# Recognition of a viral putative methyltransferase by a helical minibinder

A protein surface that mixes hydrocarbon with charge sets a binder two tasks: it must cover the nonpolar side chains, and it must accommodate the polar groups beside them, which are costly to strip of water. One such site, built from a helix, neighbouring strands and their connecting loops, lay on a putative methyltransferase from Alphaportoglobovirus. All structures and outcomes described here were computed, and none was measured in an experiment.

Target sequence, possibly one domain of the protein: MSLDYFNMLGKPKKSIADYFIDKGCNYWDEQDKAYGILDFNGKTVLVVGGDCGTTILYALMRGAKYVIAYEKDERLRMLWLEVCRDFNICGKAIMRGEWKGELDSADILIMDCEGCEELLKAKPNYEFCIALHKWAKVDELKSALGPNVVHTYTTPDNLFKKELTKKS

Starting binder, 75 residues with three helices: MPRPFTDEDRREQQKAAAIFQALFNLLDRPDLPESVRRILRRAIRAVFKYMMRLAFGDLSDAELDDYYDRFRRRA

Here is the predicted structure of the unmutated complex.
């Protein structure tokens, strides 16, 4: 499966980005920029803020074994069902509802939610990527995450910052 | 306390997803009688509702039917 393109039965080849634009879920273009330095191969990934499955698909295409995702928005969860069918990946991931702090068994945590970061009571034993949506929380989150920020991605409009940390 | 997603949950989800995909592959065949297509659609509905329970927890039968109807309209 190409990171740039896929074929749908009975339809012309289209880019994955265009596929998600057509779904009204335009998050594909940032996945590699944000998460490209992570080693997904053979790993289980926990995604908090799963959208319609762009991060799930990206992780799986990068070799993830399984993805557990949480998404509170019902519309996005319903789109995931179409996405997983279209890419034949329904058996490699699950999209659960609203995250309430479940620390499922996984190797990597990707957290891209608005405000649910406060449910993370202590630094869990994952390789992290956390999207920082409110600048006022940056110092507190960096203190909790430790000094090992190994990668930062900021959106072009400078509204969101995603920082990756490693376990010390 | 929130309920974590367990290895048993994962195994059940993977079985259900495999059946779900296989049923859609069968439904895509052009030579099926309409009576067989109706049976496949009923099976898909049942597996879909089971998958929704695995993903979202306790849902009423009415909620599951609503989820399926919305999915069917888009599929």
């Amino acid at each position: 499966m190409s990171l740039d393109y896929f074929n749908m039965l009975g339809k012309p080849k289209k880019s994955i980005a265009d596929y998600f634009i057509d779904k009204g879920c335009n998050y594909w273009d940032e996945q590699d920029k944000a998460y490209g330095i992570l080693d997904f191969n053979g790993k289980t990934v926990l995604v908090v803020g799963g959208d319609c499955g762009t991060t799930i698909l990206y992780a799986l295409m990068r070799g993830a074994k399984y993805v557990i995702a949480y998404e509170k928005d019902e519309r996005l969860r319903m789109l995931w069902l179409e996405v997983c069918r279209d890419f034949n990946i329904c058996g490699k991931a699950i999209m659960r509802g609203e995250w309430k702090g479940e620390l499922d068994s996984a190797d990597i945590l990707i957290m891209d939610c608005e405000g649910c970061e406060e449910l993370l009571k202590a630094k869990p034993n994952y390789e992290f990527c956390i999207a920082l949506h409110k600048w006022a929380k940056v110092d507190e989150l960096k203190s909790a995450l430790g000094p090992n920020v190994v990668h930062t991605y900021t959106t072009p409009d400078n509204l969101f910052k995603k920082e990756l940390t490693k376990k010390s | 306390m929130p309920r974590p997603f367990t290895d048993e949950d994962r195994r059940e989800q993977q079985k259900a997803a495999a059946i779900f995909q296989a049923l859609f592959n069968l439904l895509d065949r052009p030579d099926l009688p309409e009576s067989v297509r109706r049976i496949l659609r009923r099976a898909i509905r049942a597996v879909f509702k089971y998958m929704m329970r695995l993903a979202f927890g306790d849902l009423s039968d009415a909620e599951l039917d609503d989820y399926y109807d919305r999915f069917r309209r888009r599929a």

Each mutant was compared with its parent, the best design up to that point.

## A55→V

Binder A55, in helix 2, rested against I94 on a target strand. Owing to A55→V, the modelled complex weakened. Valine still touched I94, but binder F56 lost its contact with target R96, and binder Y67 its hydrogen bond to target R77. The branched side chain may have fitted this close approach poorly and disturbed its neighbours.

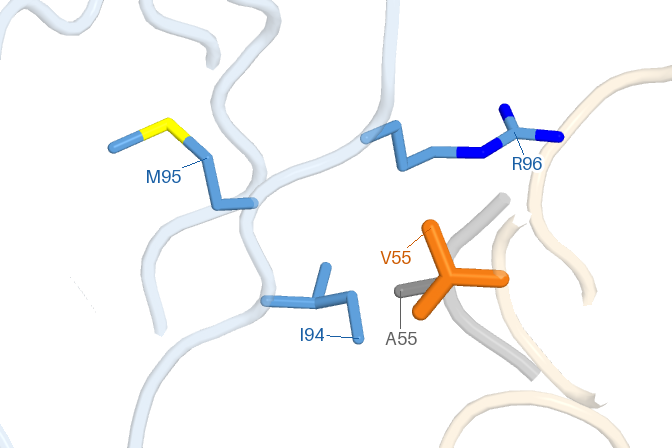
A55→V beside target I94, M95 and R96, with the old side chain gray, the new one orange and target residues blue. Here and below, any dashes link polar atoms that lie close in one sampled model; the text follows the consensus of the predictions, so the two can differ.

## R10→Y

In helix 1, binder R10 lay against the ring of target Y66. What R10→Y produced was weaker predicted binding. Tyrosine kept that contact, but hydrogen bonds from binder Q13 to target Y66 and from binder Y67 to target E74 disappeared. A rigid ring was perhaps a poor replacement for arginine's flexible, positively charged chain.

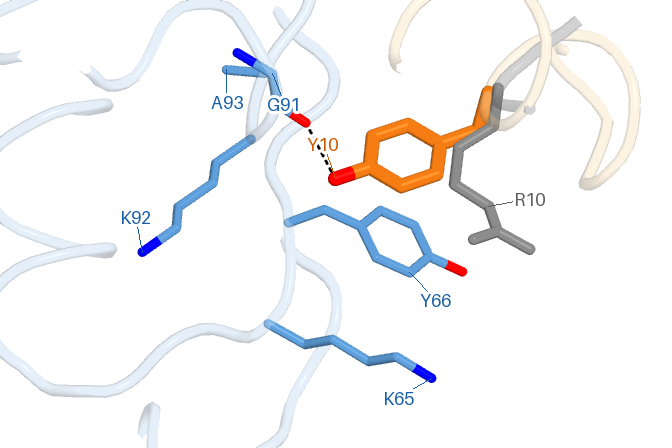
R10→Y with target K65, Y66, G91, K92 and A93.

## F48→D

Binder F48, in helix 2, met L81 on the target helix. Taken alone, the F48→D mutant was expected to bind less tightly than the parent. Aspartate made no lasting contact with the target. Short and charged, it probably could not cover the leucine as a hydrocarbon side chain could.

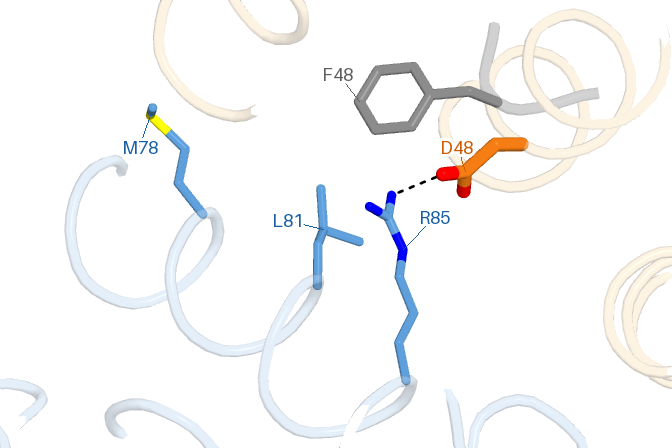
F48→D with target M78, L81 and R85.

## F5→A

From the N-terminal loop, binder F5 nestled among target Y66, I68, I94 and R96, while its backbone hydrogen-bonded to D104. Owing to F5→A, the computed complex weakened greatly. Only the backbone bond survived at this position, and binder R3 and Q13 also lost hydrogen bonds. The ring had apparently anchored the loop on a largely nonpolar patch that a methyl group could not fill.

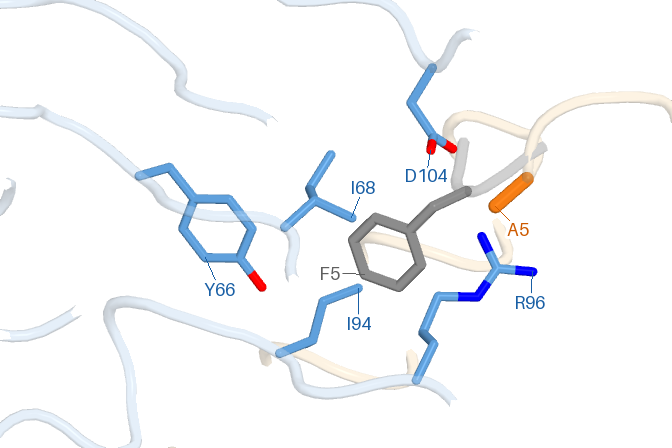
F5→A with target Y66, I68, I94, R96 and D104.

## R10→L

This substitution returned to binder R10 and its contact with target Y66. What R10→L produced in the model was looser binding. Leucine touched target I68 instead, and binder F5 and Q13 both lost interactions with Y66. As with tyrosine, a more hydrophobic residue did not make up for arginine, suggesting that its reach or charge mattered.

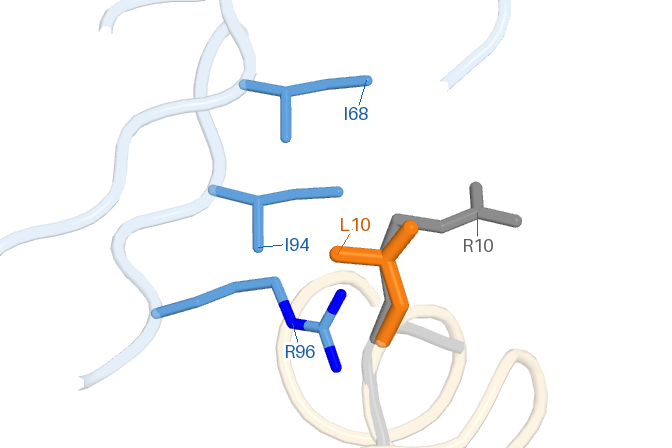
R10→L with target I68, I94 and R96, the old binder overlaid on the new pose.

## F48→L

Binder F48 presented an aromatic ring to target L81. By prediction, the F48→L mutant might well bind as tightly as the parent. Leucine preserved the contact with L81. Read alongside the aspartate mutant, this implied a need for nonpolar bulk, whether aromatic or aliphatic.

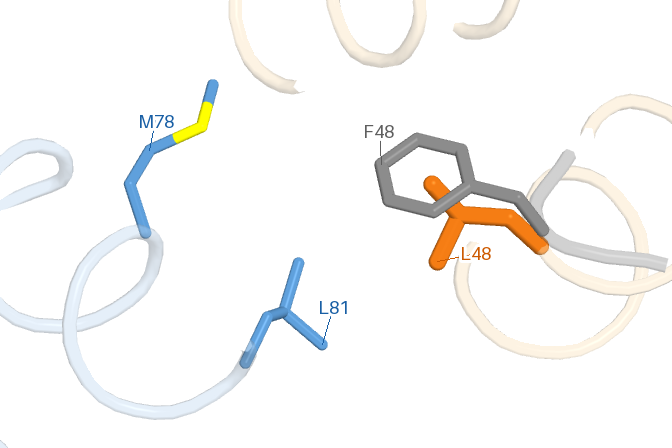
F48→L with target M78 and L81.

## R11→E

Binder R11, in helix 1, had no persistent partner on the target. With R11→E, the modelled complex held about as well as before. Glutamate found no partner either, so the reversed charge presumably lay too far from the target to matter.

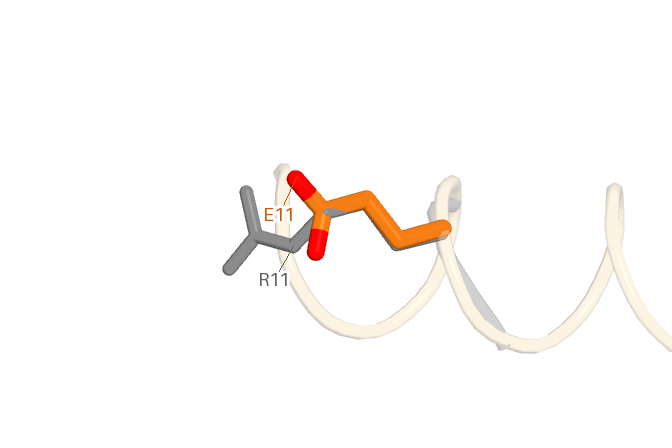
R11→E, with no target residue near enough to be drawn.

## Q13→V

Binder Q13, in helix 1, lay against target I94 and hydrogen-bonded to Y66 and the backbone of C90 and A93. What Q13→V produced was a drop in predicted affinity. Valine retained only the I94 contact. Short, branched and entirely nonpolar, it may have been a poor match for a spot lined with polar groups.

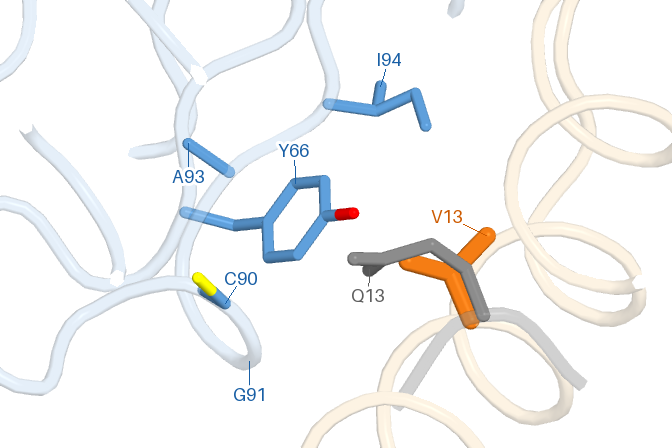
Q13→V with target Y66, C90, G91, A93 and I94.

## Q13→H

Histidine was next placed at binder Q13, whose side chain had engaged target Y66, C90, A93 and I94. Taken alone, the Q13→H mutant was predicted to bind more tightly, and it became the parent. Like valine, histidine kept the I94 contact and gave up the hydrogen bonds, so their loss alone could not account for valine's result. Binder F20 and Q21 gained contacts with target R85, although some interactions elsewhere lapsed. A flat, polar ring may have seated helix 1 more favourably, but the contacts did not settle the cause.

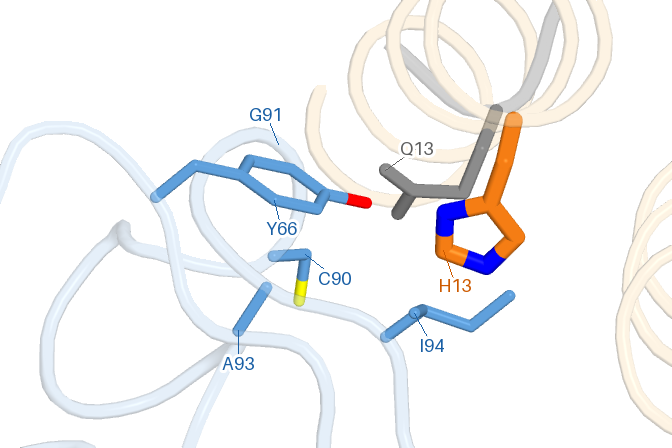
Q13→H with target Y66, C90, G91, A93 and I94.

## P2→L

Near the binder's N terminus, P2 touched K100 and E102 in a target loop. With P2→L, the computed complex stayed about as stable as before. Leucine kept both contacts and also reached target G101, but this polar edge probably offered little reward for extra hydrocarbon.

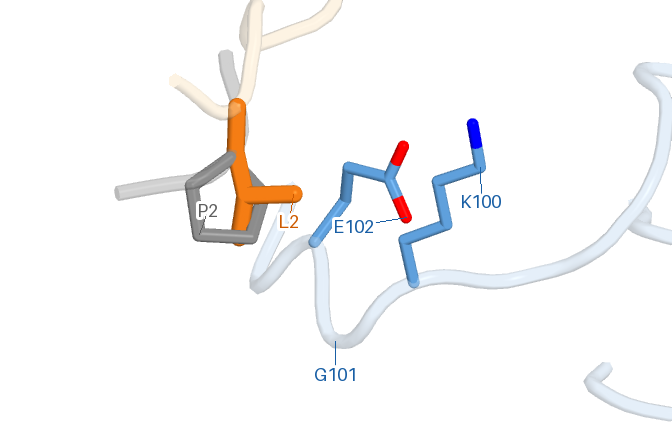
P2→L with target K100, G101 and E102.

## R10→E

In the current parent, binder R10 lay against target Y66 and hydrogen-bonded to the backbone of S105. What R10→E produced was weaker predicted binding. Glutamate still met Y66 but lost the hydrogen bond, which a carboxylate could not donate. All the replacements tried here had removed a long, cationic hydrogen-bond donor, plausibly their shared handicap.

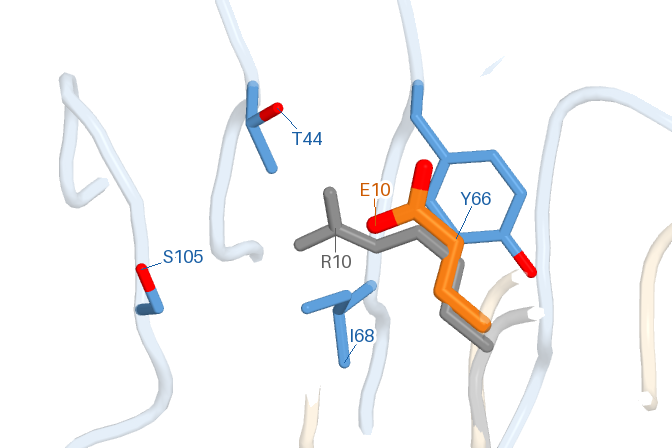
R10→E with target T44, Y66, I68 and S105.

## A75→L

Binder A75, the C-terminal residue, made no regular contact with the target. Taken alone, the A75→L mutant was expected to bind more tightly than the parent, and the substitution was carried forward alongside H13. Leucine only grazed target R85. It may have sheltered part of that arginine's aliphatic stem, though so faint a contact did not explain the gain well.

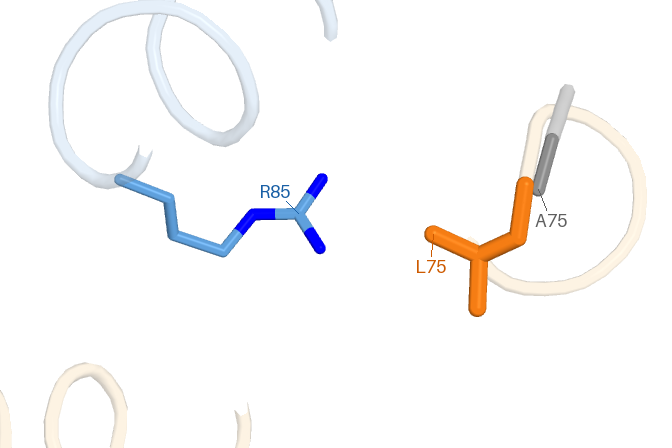
A75→L beside target R85.

## A17→G

Binder A17, in helix 1, sat against C90 in a target loop. After A17→G, the modelled complex remained about as strong as before. Glycine just brushed C90 and G91, while binder F20 reached C90 and binder H13 hydrogen-bonded to target Y66. These adjustments may have offset the missing methyl group.

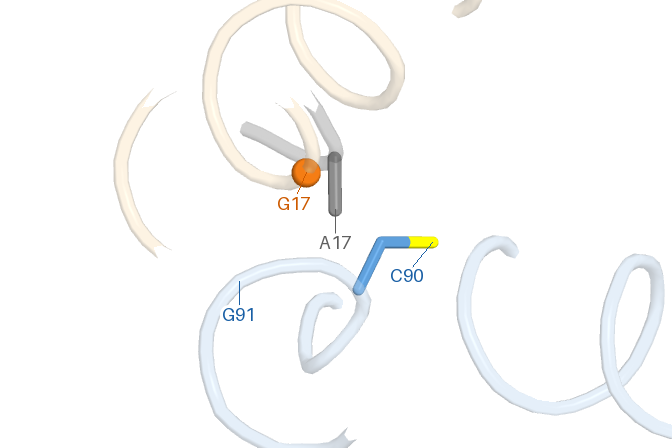
A17→G with target C90 and G91.

## F24→Y

Farther along helix 1, binder F24 leaned on target R85. What F24→Y produced was a decline in computed affinity. Tyrosine still met R85, and binder H13 and R74 even gained interactions, so the contacts left the decline unexplained. One possibility was that the added hydroxyl shed water without finding a partner.

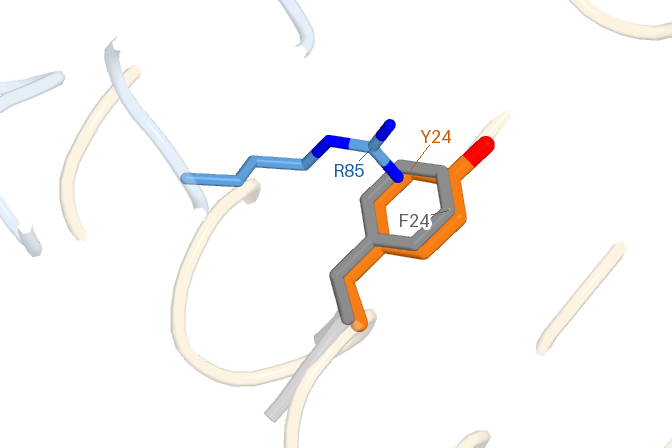
F24→Y beside target R85.

## A55→S

In this parent, binder A55 touched target I94 and formed a backbone hydrogen bond to R96. By prediction, the A55→S mutant might well bind less tightly than the parent. Serine preserved both interactions but brought a hydroxyl close to isoleucine. Together with the valine mutant, this suggested a position suited to a side chain both small and nonpolar.

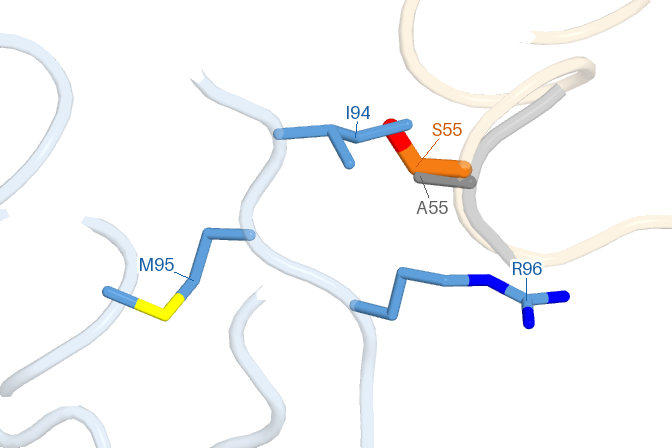
A55→S with target I94, M95 and R96.

## P2→L, revisited

Binder P2 still touched target K100 and E102 in the parent carrying L75. With P2→L, the predicted complex was about as stable as before, and proline was retained. Leucine again added a contact with target G101, which apparently counted for little in either background.

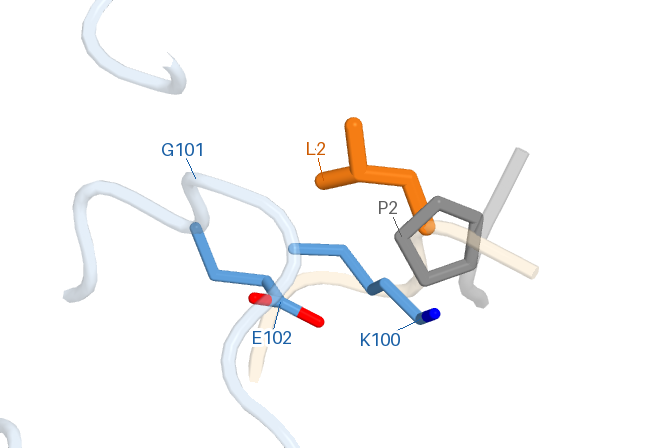
P2→L in the L75 background, with target K100, G101 and E102.

## The final design

The best design combined Q13→H and A75→L. It was predicted to bind far better than the starting design, and its interface was modelled with confidence.

Final sequence: MPRPFTDEDRREHQKAAAIFQALFNLLDRPDLPESVRRILRRAIRAVFKYMMRLAFGDLSDAELDDYYDRFRRRL

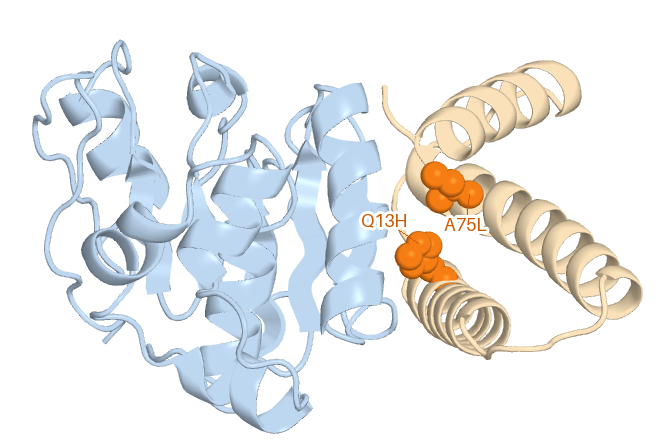
The final complex, with the target pale blue, the binder pale orange and the side chains that differ from the start shown as orange spheres.

## What the target asked of a binder

The predictions favoured nonpolar cover for target I94 and L81. On the binder, that meant a large ring at position 5, alanine at 55, and phenylalanine or leucine at 48. Near target Y66 and I94, they favoured arginine at binder position 10 and histidine at 13. Around target R85, they preferred phenylalanine to tyrosine at binder position 24, and leucine to alanine at 75.

Binder Q21, F56, Y67, R70 and F71 also contributed to the modelled interface, including a salt bridge from R70 to target E74, but their side-chain requirements went untested. Binder positions 2, 11 and 17 tolerated the substitutions tried.

The predictions argued most strongly against trimming binder F5 to alanine. They also disfavoured aspartate at 48, valine at 13, branching or a hydroxyl at 55, and every tested replacement of R10.